The surface this binder covered was a patch of helix and loop with two tryptophans on it, whose broad rings lay among smaller polar side chains. It belongs to a bacterial protein annotated as a YjdM C-terminal domain-containing protein, and the sequence used may be just one domain of it.

Target: MSCALCSAEGATRFFAVTGGPEEAGVQICATCQTQIEGSLEPDHWRCLASSMWSQEPAVQVLAKRTLERLADLDWARDLADQLWLDDETRAWADNQVLGSGHVDSNGAPLSAGDNVVLIKDLPVKGAGFTAKRGTAVRGISLVQDNPEHIEGRVEGQRIVILTKFVKKK

Starting design, a 75-residue minibinder: SLEDFSKEELKEMKKEFIYQIKRDKKYSKFFIKMIGEIVQILKTGRNKKEYPGKISEEALEEFFEKNAEEFLKNN

Every structure and every change in binding here was computed, not measured.

At the start, the binder's Ile18, Ile32 and Ile35 rested against the target's Trp53, while its Ile21, Ser28 and Ile32 met the target's Trp84. Each round edited the parent sequence, meaning the best design up to that point.

Round 1 was K25L, under which predicted affinity fell sharply. Lys25, in a binder loop, had grazed the target's Trp84 and Asp87, and the leucine variant could not be placed reliably on the target. A positive charge near that aspartate may have helped, though the contact was slight.

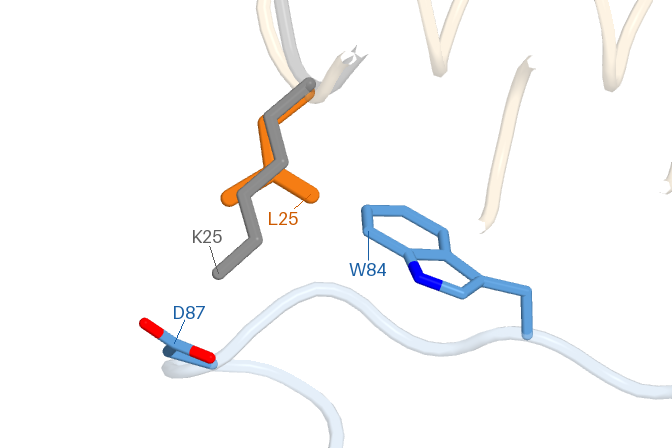
K25L overlaid on the parent's pose near Trp84 and Asp87, with the old side chain gray, the new one orange and target residues blue. Each close-up shows one of several predicted models, with close polar atoms joined by dashes; only those that persist from model to model count as bonds in the text.

Round 2, S28W/F71T, sent predicted binding steeply downward. Ser28, in the binder's second helix, had sat against the target's Trp84, and Phe71, in the third, had brushed its Gln55. No dependable complex emerged. Tryptophan may have been too bulky, or removing phenylalanine may have unsettled the binder's fold.

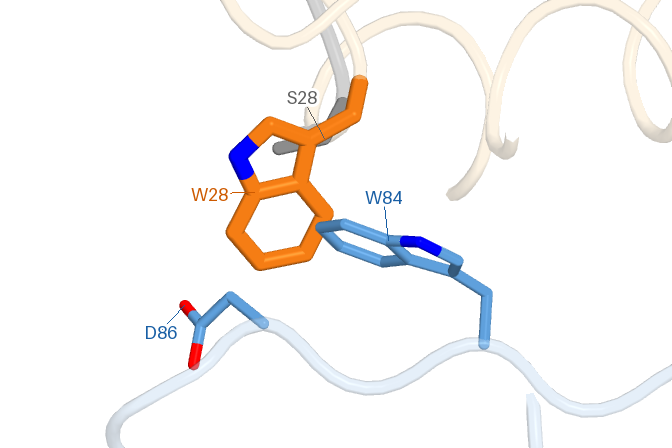
S28W overlaid on the parent's pose near the target's Trp84 and Asp86.

In round 3, the expected effect of K29Q on affinity was strongly detrimental. The binder's Lys29, in the second helix, had hydrogen-bonded to the target's Gln55 through its backbone. Glutamine has the same backbone, so that contact does not explain why the binding mode became uncertain.

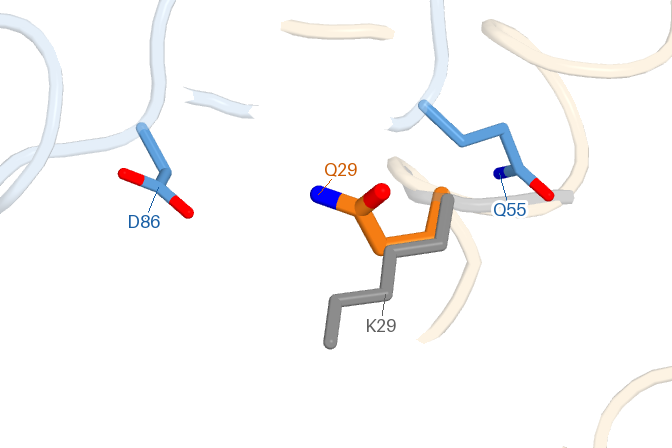
K29Q overlaid on the parent's pose near the target's Gln55 and Asp86.

Under S28L/G36W, in round 4, modelled affinity dropped a long way. Both edits enlarged small residues in the second helix: Ser28 against the target's Trp84, and Gly36 at the edge of its Trp53. Crowding at either spot could explain the lack of a credible complex.

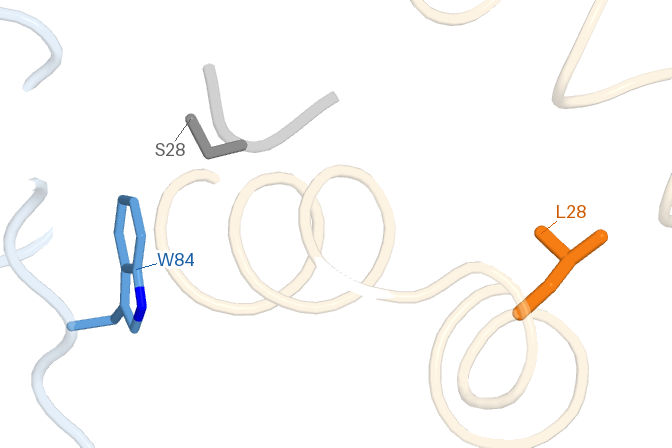
S28L overlaid on the parent's pose beside the target's Trp84.

Round 5 brought I18L/K43V, and predicted binding headed far downward. Ile18, in the binder's first helix, had leaned on the target's Trp53, while Lys43, in the second, had only skimmed Ser50. One edit reshaped a hydrophobic contact and the other removed a long polar side chain. Either could have left the docking unresolved.

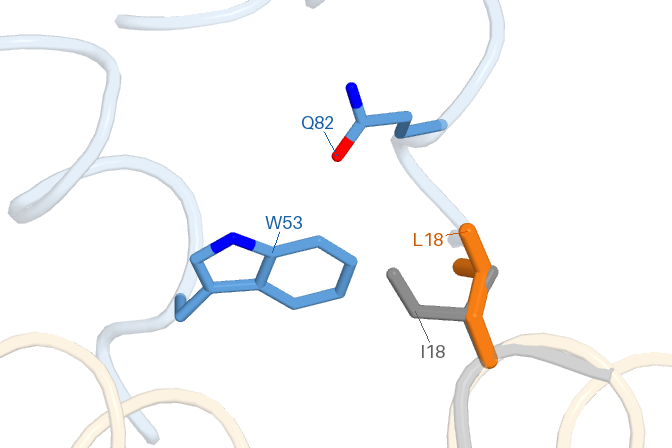
I18L overlaid on the parent's pose near the target's Trp53 and Gln82.

The computed effect of round 6, S28L/G36L, was severely detrimental. Leucine at binder position 36 is smaller than the tryptophan tried earlier, yet there was still no convincing fit. The helix may need small residues facing the target's Trp84 and Trp53, but neither position was edited alone.

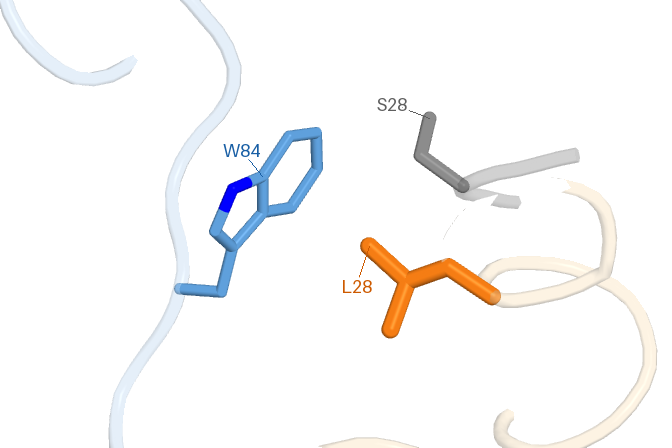
S28L beside the target's Trp84.

Under round 7's K29E/F71W, predicted affinity went down heavily. The edits reversed one charge and enlarged one ring, both near the target's Gln55, and left no trustworthy pose. Together with K29Q, this suggested that the binder's lysine mattered beyond its backbone bond, although F71W clouded the comparison.

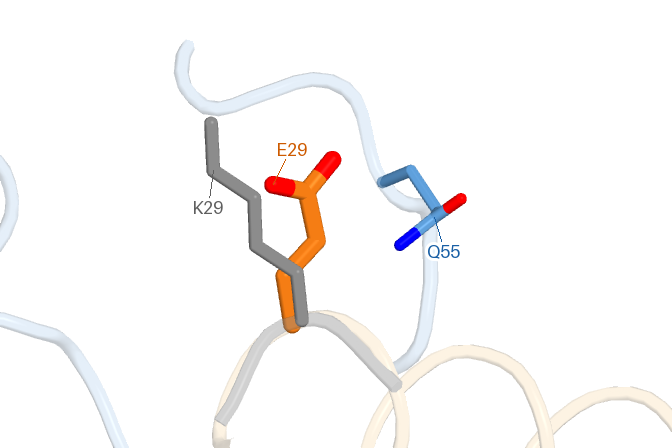
K29E overlaid on the parent's pose beside the target's Gln55.

Round 8 was V39T, and predicted binding stayed about level. The binder's Val39, in the second helix, had nestled against the target's Ser50, and threonine did the same. The two are nearly identical in shape, so size may have mattered more here than polarity. The edit was not kept.

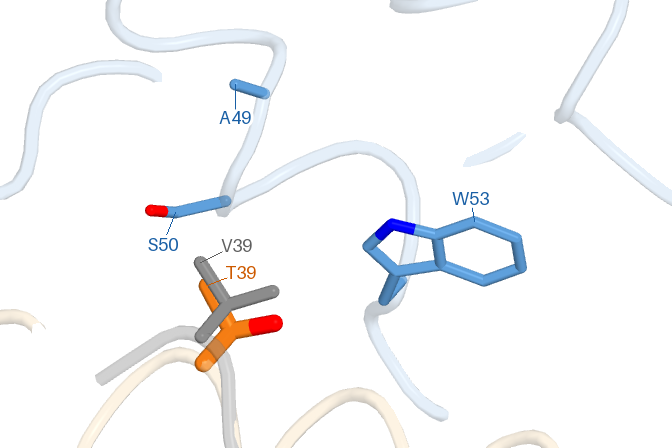
V39T near the target's Ala49, Ser50 and Trp53.

For round 9, I21M/I35V, essentially no effect on affinity was expected. In the first helix, flexible Met21 reached both target tryptophans, where isoleucine had met only Trp84. In the second, the smaller Val35 stayed on Trp53. However, the binder's Ile32 came off Trp84 and its Lys33 eased away from Gln55. Gains and losses may have cancelled, and the parent sequence stood.

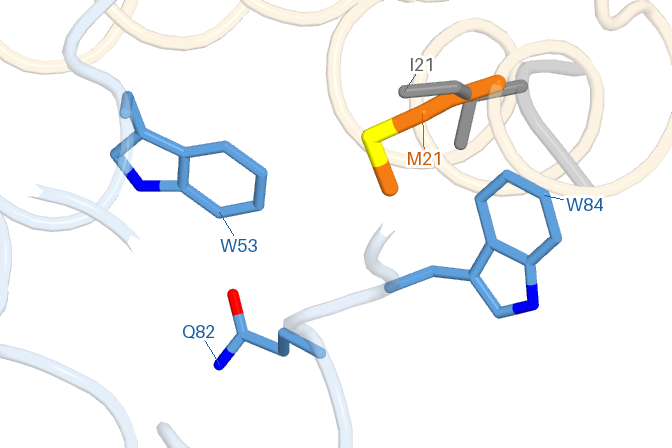
I21M near the target's Trp53, Gln82 and Trp84.

Under K43Q, in round 10, predicted affinity went up. Lysine had skimmed the target's Ser50, and glutamine lightly touched both Ala49 and Ser50. Elsewhere, the binder's Ile18 gained contact with Gln82, while its Lys33 loosened from Gln55. A neutral polar side chain may have let the helices settle better, though such light contacts hardly explain the gain. K43Q joined the parent sequence.

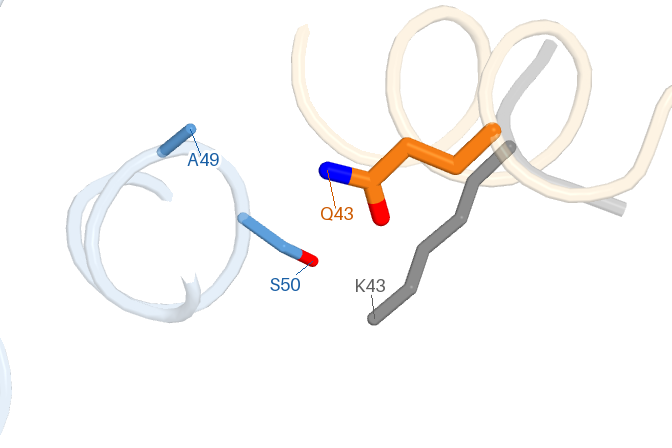
K43Q beside the target's Ala49 and Ser50.

Round 11, I18L/I21Y, pointed modelled binding sharply downward. The binder's Ile18 had been lying against the target's Trp53 and Gln82, and Ile21 against Trp84. The variant found no reliable placement. Tyrosine is bulkier and stiffer than the methionine tolerated earlier, but I18L had also featured in round 5 and could have been responsible.

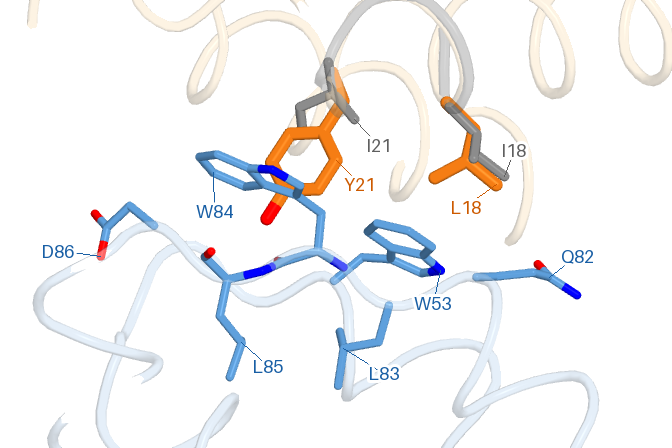
I18L/I21Y overlaid on the parent's pose near the target's Trp53, Gln82 and Trp84.

In round 12, I35L was predicted to be highly detrimental to affinity. The binder's Ile35 had pressed on the target's Trp53, and with leucine the complex was poorly defined. Isoleucine and valine both branch next to the backbone, whereas leucine branches farther out, a shape that perhaps fitted badly among these particular neighbors.

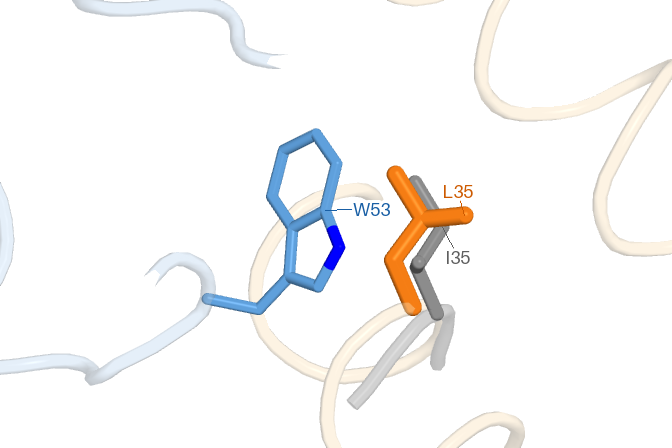
I35L beside the target's Trp53.

Under round 13's K22L, computed affinity fell steeply. Lys22, in the binder's first helix, had made glancing contact with the target's Asp81 and Trp84, and leucine yielded no clear binding mode. Lysine can lay its carbon chain along a ring while offering its charged tip to oxygen atoms, a combination this spot may have needed.

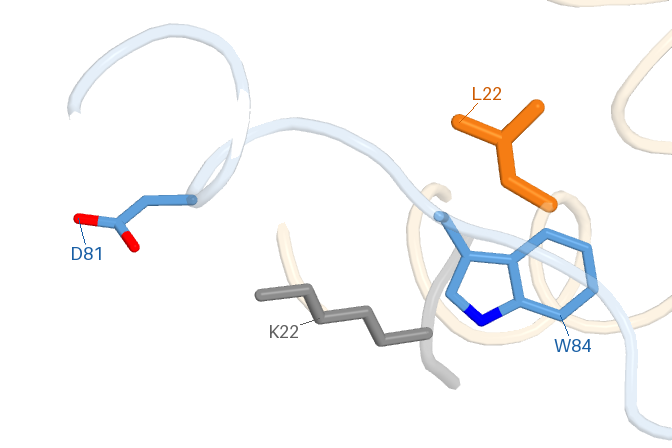
K22L overlaid on the parent's pose near the target's Asp81 and Trp84.

Round 14 paired K33F/I35D, and predicted binding moved far downward. The binder's Lys33 had only brushed the target's Gln55, while Ile35 lay on Trp53. Placing a negative charge against that ring was a plausible reason no firm pose appeared, but the new phenylalanine could also have contributed.

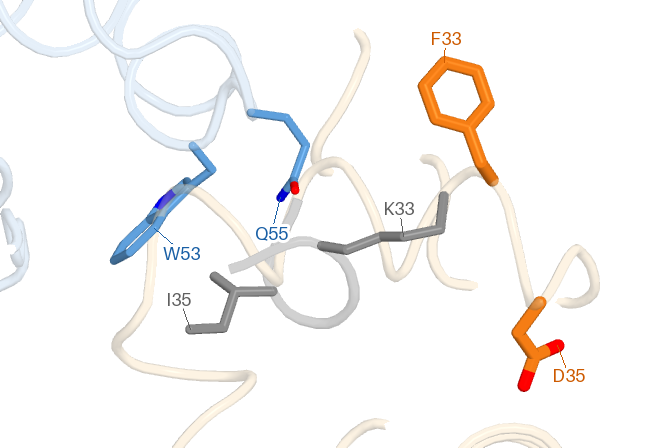
K33F/I35D overlaid on the parent's pose near the target's Trp53 and Gln55.

The expected effect of I18S/Q40H, in round 15, was very detrimental. Serine removed most of the binder side chain that had met the target's Trp53 and Gln82, and histidine put a ring where Gln40, in the second helix, had grazed Ser50. The variant could not be docked with any certainty. Lost hydrophobic contact may have played a part, though the edits could not be separated.

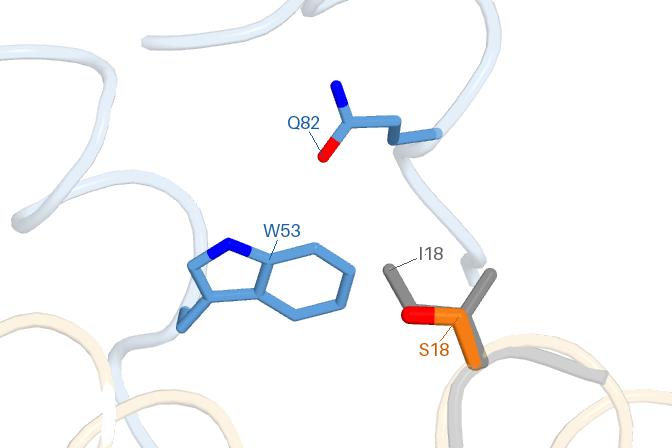
I18S overlaid on the parent's pose near the target's Trp53 and Gln82.

Under I32K/I35L, in round 16, predicted affinity rose greatly. The binder's Ile32, in the second helix, had touched both tryptophans. Lysine gave up Trp84, stayed against Trp53 and hydrogen-bonded to the target's Gln60, while Leu35 also rested on Trp53. The binder's Ile21 now reached Trp53, its Gly36 backbone bonded to Ser50, and its Val39 added contact with Ala49. A salt bridge between its Lys25 and the target's Asp87 was lost, so that pairing was apparently dispensable here.

Since I35L alone had fared badly, Lys32 evidently changed what position 35 could accept, perhaps by shifting how the helix sat. I32K was never tried alone, so the gain belonged to the pair. Both edits entered the parent sequence.

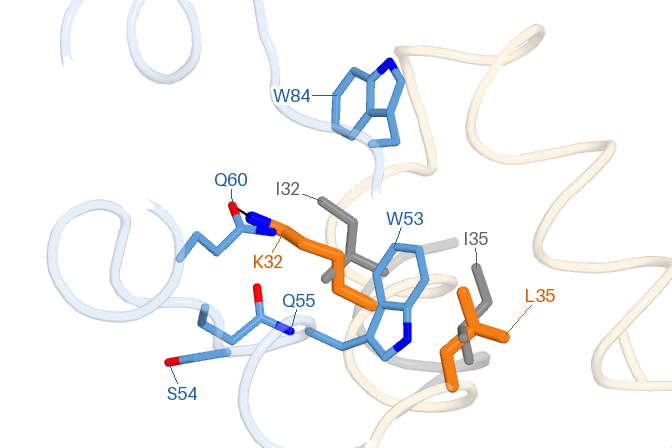
I32K/I35L near the target's Trp53, Gln60 and Trp84.

Round 17 was V39H, and predicted binding turned steeply downward. The binder's Val39 had been tucked against the target's Ala49 and Ser50, and histidine left no believable complex. Given that threonine had been tolerated, the ring's bulk was a likelier problem than its polarity.

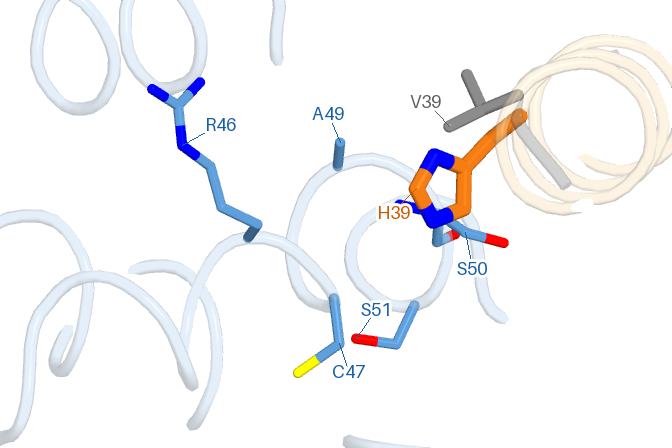
V39H overlaid on the parent's pose near the target's Arg46, Ala49 and Ser50.

The best design overall came from round 16. It carried I32K/I35L/K43Q and was predicted to bind far better than the start, with a well-defined interface.

Final design: SLEDFSKEELKEMKKEFIYQIKRDKKYSKFFKKMLGEIVQILQTGRNKKEYPGKISEEALEEFFEKNAEEFLKNN

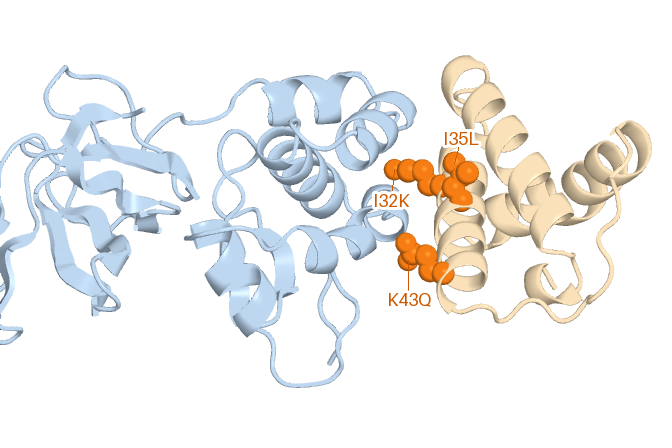
The whole final complex, with the target pale blue, the binder pale orange and side chains that differ from the start as orange spheres.

For this target, the predictions favored covering both tryptophans with aliphatic side chains and surrounding them with hydrogen bonds. The target's Trp53 took the binder's Ile21, Leu35 and the carbon chain of Lys32, whose tip could reach Gln60. Trp84 took Ile21, the small Ser28 and Lys22, which also bonded to the backbone of Asp81, while the binder's Ile18 lay against Gln82.

Around the target's Ala49 and Ser50, the predictions favored compact residues: valine or threonine at binder position 39, and glycine at 36, whose backbone bonded to Ser50. Neutral, polar Gln43 was preferred to lysine and ended up bonding to the backbone of the target's Arg46. Lys29 supplied a backbone bond to Gln55.

They disfavored leucine in place of the binder's Lys22 or Lys25, glutamine at 29, histidine at 39, and leucine at 35 without Lys32 beside it. Enlarging positions 28 or 36, replacing Ile18 or Phe71, and putting aspartate against Trp53 also looked best avoided, though those edits were only seen in combination with others.